Design review of an antibody Fv against a DUF2188 domain-containing protein

The target was a DUF2188 domain-containing protein from an unclassified member of the Caudoviricetes, the tailed phages. The sequence used may represent just one of its domains.

Target sequence: MSKYRLETARPSGWIVEYDGDDPVEYAKAVVGAAVDGRTTRATCVGSRGDEAPGPRRERISEILHQFGGIPSNDADHLAGIIDGAGL

Starting Fv: VH: EVQLVESGGDLVKPGGSLKLSCAASGFTVSSSTMSWVRQTPDKRLEWVATIGAGKDYVYYPDTVKGRFTISRDNAKNTLYLQMSSLKSEDTAMYYCTRMSYSIKLSEDDGYYWGQGTSVTVSS VL: NIMMTQSPSSLAVSAGEKVTMNCKSSQSLSSSLGFLYTFAWYQQKPGQSPKLLIYWASNRYSGVPDRFTGSGSGTDFTLTISSVQTEDLAVYYCHQGFILSPWTFGGGTKLEIK

The predicted pose of the binder on its target:
Amino acid sequence: MSKYRLETARPSGWIVEYDGDDPVEYAKAVVGAAVDGRTTRATCVGSRGDEAPGPRRERISEILHQFGGIPSNDADHLAGIIDGAGL
Amino acid sequence: EVQLVESGGDLVKPGGSLKLSCAASGFTVSSSTMSWVRQTPDKRLEWVATIGAGKDYVYYPDTVKGRFTISRDNAKNTLYLQMSSLKSEDTAMYYCTRMSYSIKLSEDDGYYWGQGTSVTVSS
Amino acid sequence: NIMMTQSPSSLAVSAGEKVTMNCKSSQSLSSSLGFLYTFAWYQQKPGQSPKLLIYWASNRYSGVPDRFTGSGSGTDFTLTISSVQTEDLAVYYCHQGFILSPWTFGGGTKLEIK
Repeated sequence: MSKYRLETARPSGWIVEYDGDDPVEYAKAVVGAAVDGRTTRATCVGSRGDEAPGPRRERISEILHQFGGIPSNDADHLAGIIDGAGL
Repeated sequence: EVQLVESGGDLVKPGGSLKLSCAASGFTVSSSTMSWVRQTPDKRLEWVATIGAGKDYVYYPDTVKGRFTISRDNAKNTLYLQMSSLKSEDTAMYYCTRMSYSIKLSEDDGYYWGQGTSVTVSS
Repeated sequence: NIMMTQSPSSLAVSAGEKVTMNCKSSQSLSSSLGFLYTFAWYQQKPGQSPKLLIYWASNRYSGVPDRFTGSGSGTDFTLTISSVQTEDLAVYYCHQGFILSPWTFGGGTKLEIK
């Protein structure tokens, strides 16, 4: 069972953009879909706890939201995954 | 079938102004990250401006910041580049481009480039 | 700013020969947030606009013949044409981009067919 799954809507229907365990490839897929303006649906294993985000996570979230077009809650969640993986 | 058609290139004197247009079909400009890239006479490619998908956040290299403005008209599905304070080093073929950052590209996706519009800045 | 340096600047080969050209970035494209940097190869035939060949360093774009292979990571990237055809006469550019957009192109490698 994969940790990360991303589907994107295309004229031909939904496709699986990524299905795997690599947080780097998942992050690339999410950012790519946002830059391309694609509608997505995603599943990932767990969110981080209730702790306040560190400065690095906030910077990643701002990049994803402001420039990638990812909604704020999703950007923060993905930033937590990226930051937690030490990427 | 994606098409990008640039227009508005001309001969202008240093210090002059010019507005380039890029008419797009086959996709929605407002939901795509769009860029202008120029090719100078020595065949070098140089990024000039980017406007992000959705919101109108924009980026420029220092060489054109403050002089060039990228914008779009969603009703006309058209991208623009307003150029002012033109210099001789701005002489180039200007391309409109749609970039794709997808990790999987199909024939419906990808980087698209127009045919270009020529700008000459000369006394 | 990331500088992209291509080598050689030009070369001429006979049809059927293997060609390798290189692109070096001034900074690693895989450090810190560097995994969000894209790397691409473009082909520009005489009188035409550039066309995408390779994206994300090694993925062939739709319709690109399998004789074109991209490889590399970090600072060192390579485009290989396993058996050059006459229609491959072009200038080849490497390119890096980030979603925050400083895009940087290499100076190009001109390929001629003897």

The site on the target took in a strand from I15 to Y18, a helical stretch from V24 to D36, the loop arginines R10 and R38, and further surface including R56 to G69, I82 and L87. Numbering is sequential along each chain and follows no antibody scheme. Binder residues carry VH or VL, and all others belong to the target. The structures were modelled, so every effect on binding is a prediction, not a measurement.

In the starting design, CDR-H3 hydrogen-bonded to target D36 and reached the strand, while the VL loops lay mostly against the helix around target K28 and V31. This design was the first reference, meaning the best design so far, on which each round's edits were made and against which they were judged.

Round 1 combined VH D109→E with VL I99→W and came out behind in the prediction. In CDR-H3, VH D109 had formed salt bridges with target R10 and R38, and in CDR-L3, VL I99 had rested on target V31 and V35. The variant could not be placed reliably on the target. Either the longer acid or the bulky indole may have fitted poorly, but their effects could not be separated.

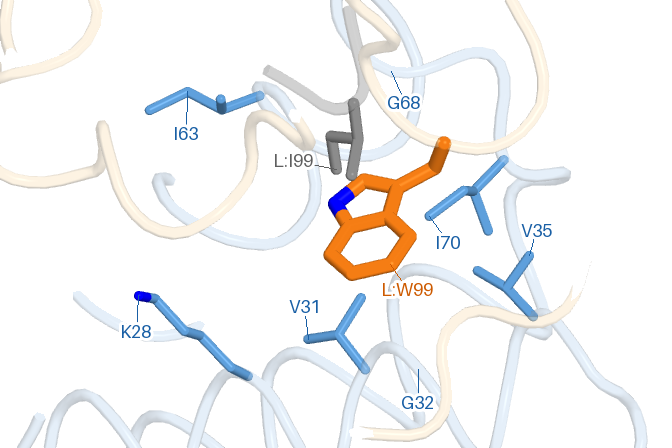
VL I99→W near target V31, V35 and I63, with the old side chain in gray, the new one in orange and target residues in blue. The close-ups each come from a single predicted structure, whose polar contacts are dashed; the description keeps to bonds found in a majority of the models.

In round 2, VH D109→Y lowered predicted affinity. Tyrosine removed the negative charge that had paired with target R10 and R38, and no dependable model of the complex emerged. The two arginines plausibly favored a compact acid over a neutral ring.

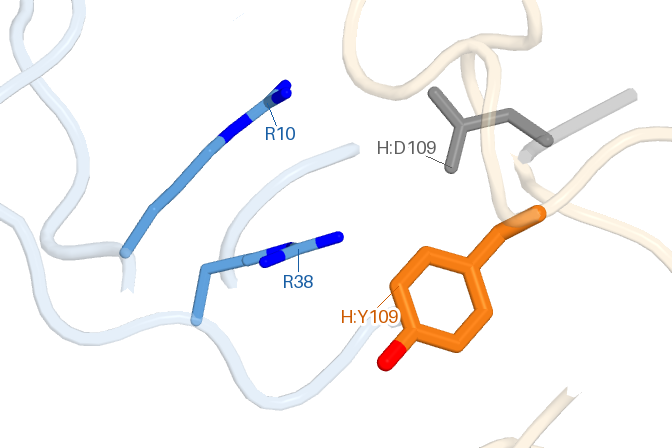
VH D109→Y beside target R10 and R38.

Round 3 made VH Y101→P in CDR-H3, and the design ranked lower. The tyrosine had lain against target V35 while its backbone hydrogen-bonded to target D36. Proline lacks both the aromatic ring and a backbone NH, and it restricts the shape of a loop. Any of these could have mattered, as the variant's binding position was uncertain.

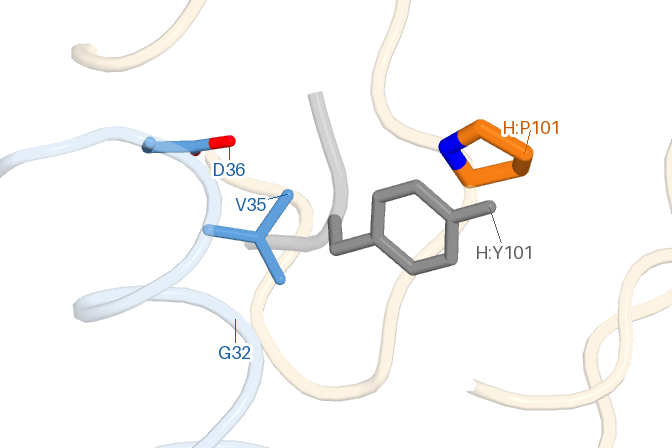
VH Y101→P, superimposed on the earlier design's pose, with target G32, V35 and D36.

Round 4, VL I99→L, produced a large predicted gain. Where isoleucine had touched target V31 and V35, leucine sat against target L64, F67 and G68. CDR-H2 also engaged, with VH A53 meeting target D36 and VH Y57 meeting target H65 and G69, although VH T33 lost its hydrogen bond to the backbone of target V35. Moving the side-chain branch one carbon outward seemed to suit the hydrophobic patch around target F67 and to let the Fv settle across more of the site. This design became the reference.

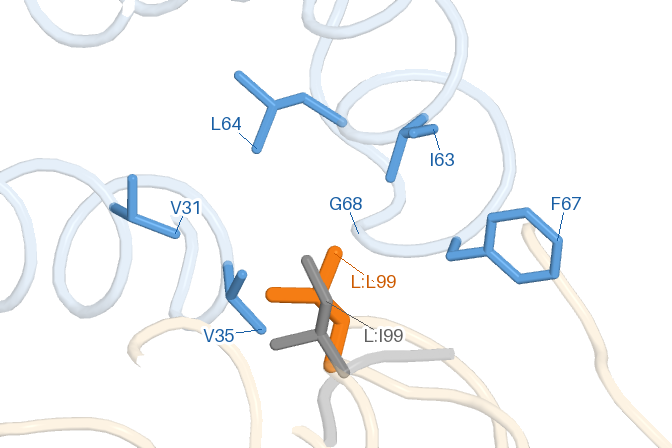
VL I99→L among target V31, V35, L64, F67 and G68.

With VH A53→T in round 5, predicted affinity was essentially unchanged. Alanine had fitted against target D36, whereas threonine only grazed target V35 and D36. The added hydroxyl and methyl apparently found nothing useful to do, and alanine stayed.

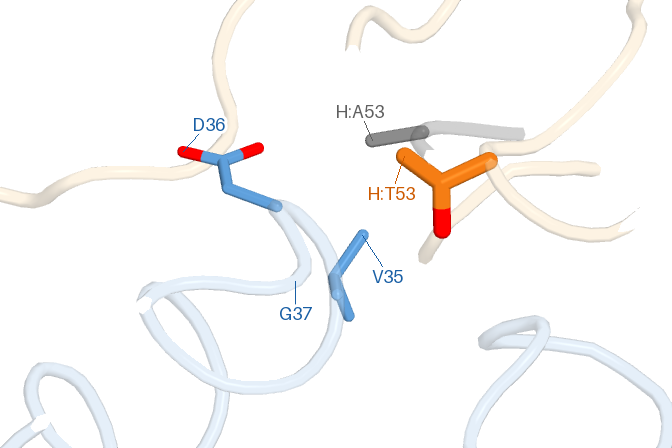
VH A53→T next to target V35, D36 and G37.

Round 6 introduced VH S106→Y in CDR-H3, and the variant was expected to be a weaker binder. Serine had only skimmed target R10. Tyrosine lay on target I15 and E17 and hydrogen-bonded to the backbone of target V16, and new hydrogen bonds appeared elsewhere too. However, VH S102 and VH I103 lost their bonds to target E17, VH I103 left target Y18, and VH D109 came near the like charge of target D36. The ring may have won its contacts at the expense of the rest of the loop.

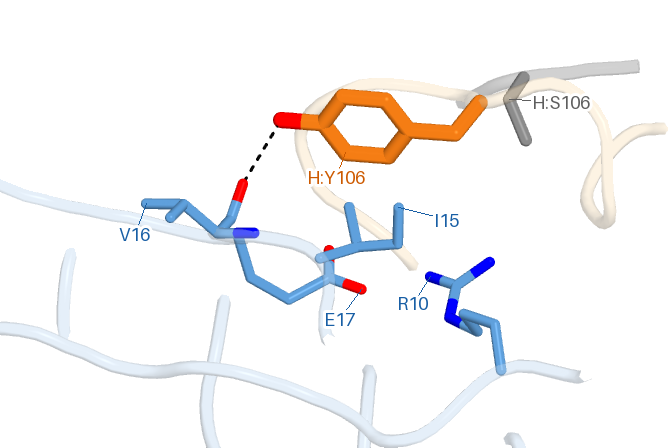
VH S106→Y with target R10, I15, V16 and E17.

In round 7, VH S102→G made predicted affinity fall steeply. In the reference, this CDR-H3 serine hydrogen-bonded to target R10 and E17 through its side chain and to target D36 through its backbone. Glycine kept only a faint contact with target D36, and the neighboring VH I103 and VH K104 lost their hydrogen bonds to the strand. Removing the hydroxyl and freeing the backbone probably loosened this whole segment.

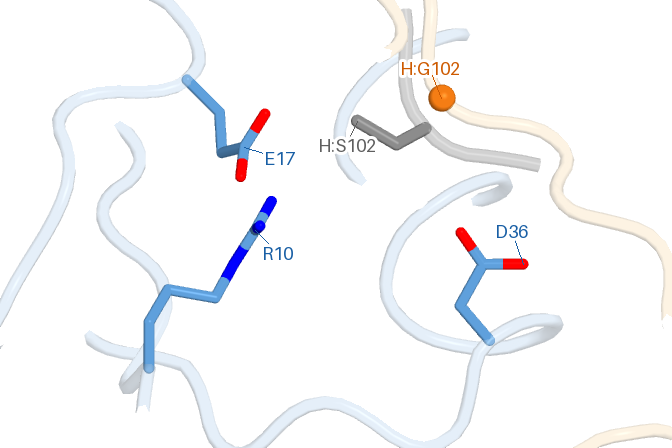
VH S102→G with target R10, E17 and D36.

Round 8 tried VH S102→F, which ranked far lower than the reference. Phenylalanine could not supply the serine's side-chain bonds to target R10 and E17, and the modelled complex was too uncertain to interpret. Taken with the glycine result, this suggested that the position needed a side chain both small and polar.

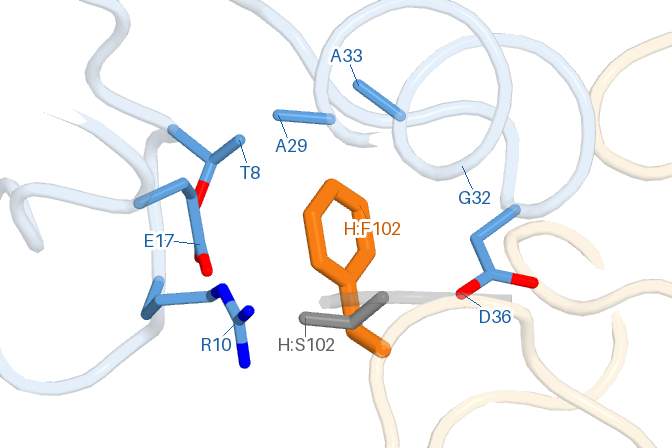
VH S102→F amid target R10, E17, A29, G32 and D36.

Round 9 made VL S32→E in CDR-L1, and predicted affinity rose. Serine had scarcely reached target R56 and L87, while glutamate formed salt bridges with target R56 and R59. These arginines lay about one helical turn apart, and a longer, negatively charged side chain appeared well suited to engaging both. The edit was carried into the reference.

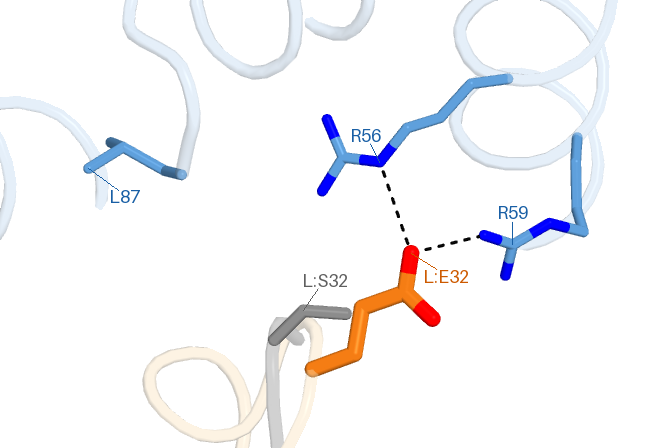
VL S32→E near target R56, R59 and L87.

Round 10 paired VH T33→V with VH S106→T and came out ahead in the prediction. In CDR-H1, VH T33 had been only loosely in touch with target V35 and D36. Valine, similar in shape but nonpolar, settled against target V35. VH T106 remained at the margin near target R10. Elsewhere, the VH S102 side chain gained hydrogen bonds to target D36 and R38, and VH D108 lost contact with target R10. A better hydrophobic match at target V35 was a reasonable explanation, but neither edit was tested alone. Both entered the reference.

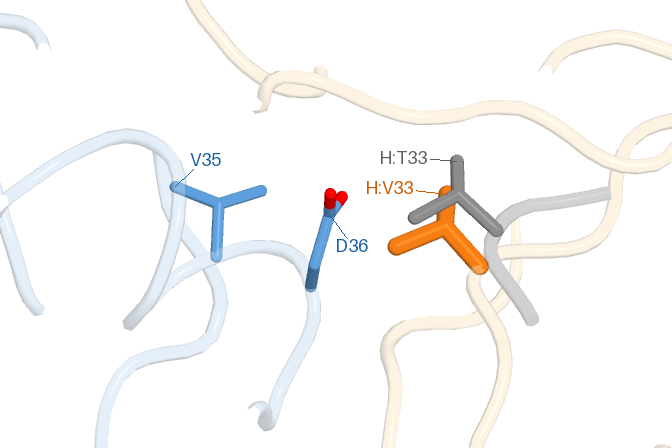
VH T33→V beside target V35 and D36.

In round 11, VH G52→S together with VH K104→R ranked about level with the reference. The new CDR-H2 serine brushed target G69, where glycine had made no lasting contact. In CDR-H3, arginine kept the lysine's contacts with target R10, I15 and V16, but met target E17 through a backbone hydrogen bond in place of packing. The VH S102 side chain lost its bonds to target D36 and R38 with no evident net cost. Neither edit was kept.

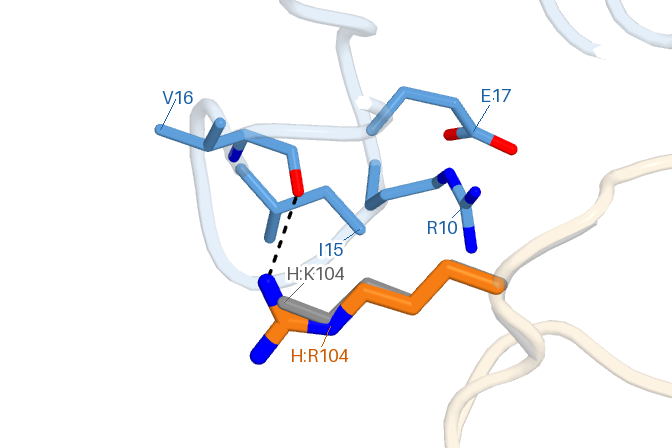
VH K104→R along target R10, I15, V16 and E17.

Round 12 combined VH S31→N with VH K104→R, for no clear predicted gain or loss. In CDR-H1, asparagine touched target D36 as lightly as serine had, and the arginine behaved as in the previous round. With little apparently added to the interface, the reference stood.

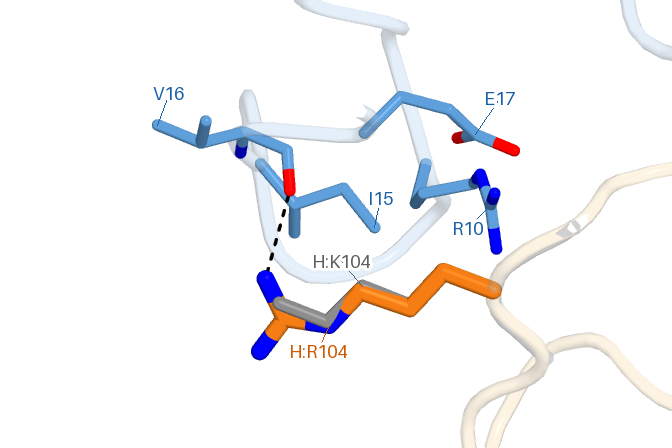
VH K104→R with target R10 and the strand residues I15 to E17.

Round 13, VH A53→L with VH L105→E, brought a large predicted loss. Leucine exchanged the alanine's close fit on target D36 for glancing contacts with target V35, D36 and G37. Neither VH L105 nor its replacement in CDR-H3 held a steady contact, yet VH S102 lost its side-chain bonds to target D36 and R38, and VH I103 its backbone bond to target E17. Crowding by the leucine or a disturbance of the loop by the new charge could have been responsible.

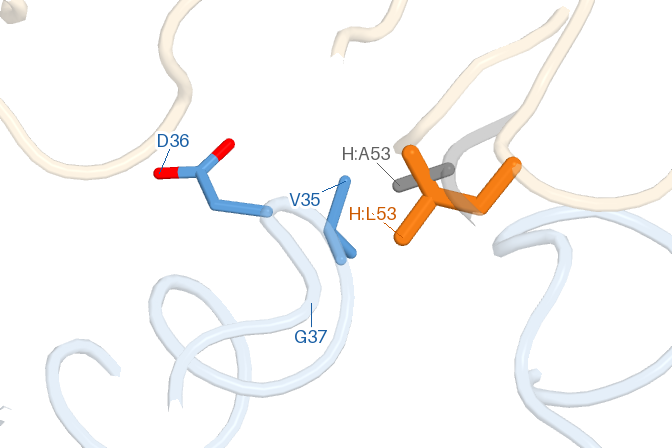
VH A53→L next to target V35, D36 and G37.

Round 14 tested VH K104→R alone, and predicted affinity held steady. Arginine again preserved the lysine's contacts with target R10, I15 and V16 and bonded through its backbone to target E17, while VH D109 picked up target P11. The two long, basic side chains seemed interchangeable here, and lysine remained.

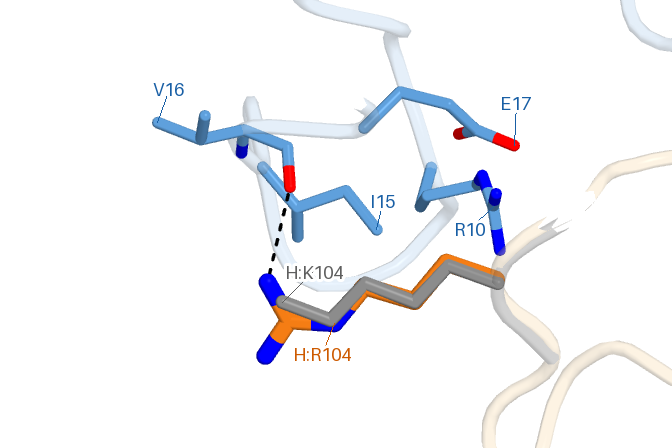
VH K104→R as a single edit, beside target R10, I15, V16 and E17.

After VH M99→H and VL F98→L in round 15, the design was expected to bind more weakly. Histidine in CDR-H3, like methionine, hardly reached target D36. Leucine in CDR-L3 still met target I63 and F67, as phenylalanine had. Elsewhere, VH V33 came off target V35 and VL F35 off target V24, while VH D108 and VL E32 added contacts. The contacts at the edited positions did not explain the loss, which could not be assigned to either edit.

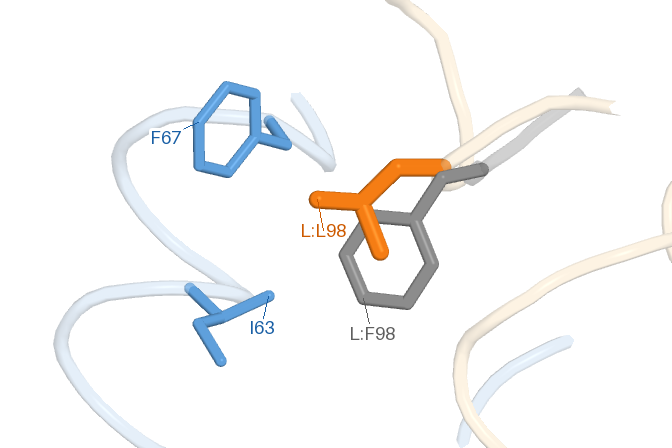
VL F98→L against target I63 and F67.

In round 16, VL L99→V ranked lower. Valine kept the contact with target G68 but gave up target L64 and F67 for V35. In CDR-H2, VH Y57 lost target G69, and VH Y59 lost both target F67 and its hydrogen bond to the backbone of target Q66. Valine branches close to the backbone, as the original isoleucine did, which suggested that leucine's shape mattered beyond its hydrophobicity.

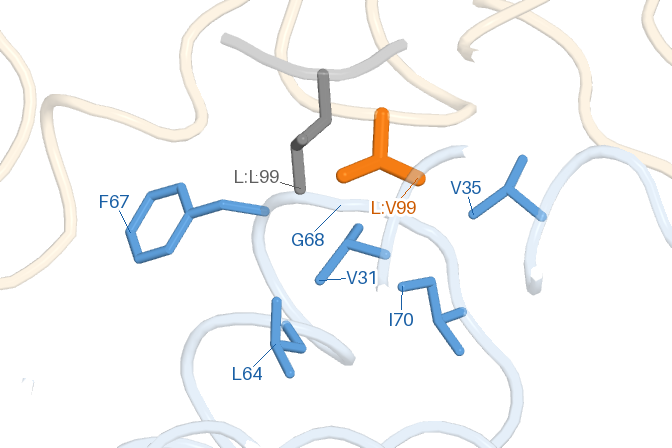
VL L99→V among target V35, L64, F67 and G68.

Round 17 made VL L99→E, and predicted affinity fell. Glutamate held none of the leucine's contacts with target L64, F67 and G68 and found no stable alternative. VH Y57 also parted from target H65 and G69, and VH Y59 lost its bond to target Q66. A charged group was probably a poor match for this nonpolar patch.

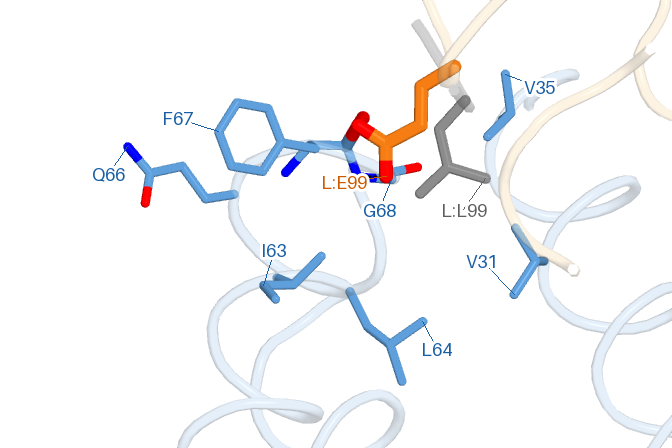
VL L99→E among target I63, L64, Q66, F67 and G68.

The best design overall was the reference established in round 10, carrying VL I99→L, VL S32→E, VH T33→V and VH S106→T. It came out far ahead of the start in the prediction, and its interface was modelled with confidence.

Final Fv: VH: EVQLVESGGDLVKPGGSLKLSCAASGFTVSSSVMSWVRQTPDKRLEWVATIGAGKDYVYYPDTVKGRFTISRDNAKNTLYLQMSSLKSEDTAMYYCTRMSYSIKLTEDDGYYWGQGTSVTVSS VL: NIMMTQSPSSLAVSAGEKVTMNCKSSQSLSSELGFLYTFAWYQQKPGQSPKLLIYWASNRYSGVPDRFTGSGSGTDFTLTISSVQTEDLAVYYCHQGFLLSPWTFGGGTKLEIK

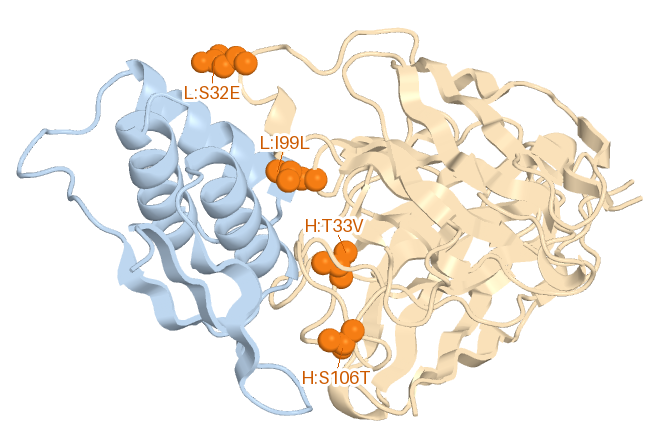
The whole final complex, with the target in pale blue, the binder in pale orange and the side chains that differ from the start as orange spheres.

Across the target's helices, the predictions favored nonpolar side chains of the right shape. The clearest case was VL L99 against target L64, F67 and G68, where isoleucine, valine and glutamate all ranked lower. VL F98, VL L100, VH Y57 and VH Y59 covered the surrounding surface, while VL F35, VH V33 and VH Y101 lined the helix from target V24 to V35.

In the polar part of the site, they favored a CDR-H3 with small hydrogen-bonding VH S102 near target D36, hydrophobic VH I103 between strand and helix, and either lysine or arginine at VH position 104 along the strand. They also favored an acid opposite each arginine pair: VH D109 for target R10 and R38, and VL E32 for target R56 and R59.

The predictions argued against glycine or phenylalanine in place of VH S102, proline in place of VH Y101, and tyrosine at VH positions 106 or 109. The pairs VH D109→E with VL I99→W, VH A53→L with VH L105→E, and VH M99→H with VL F98→L were also disfavored, though the evidence applied only to each combination.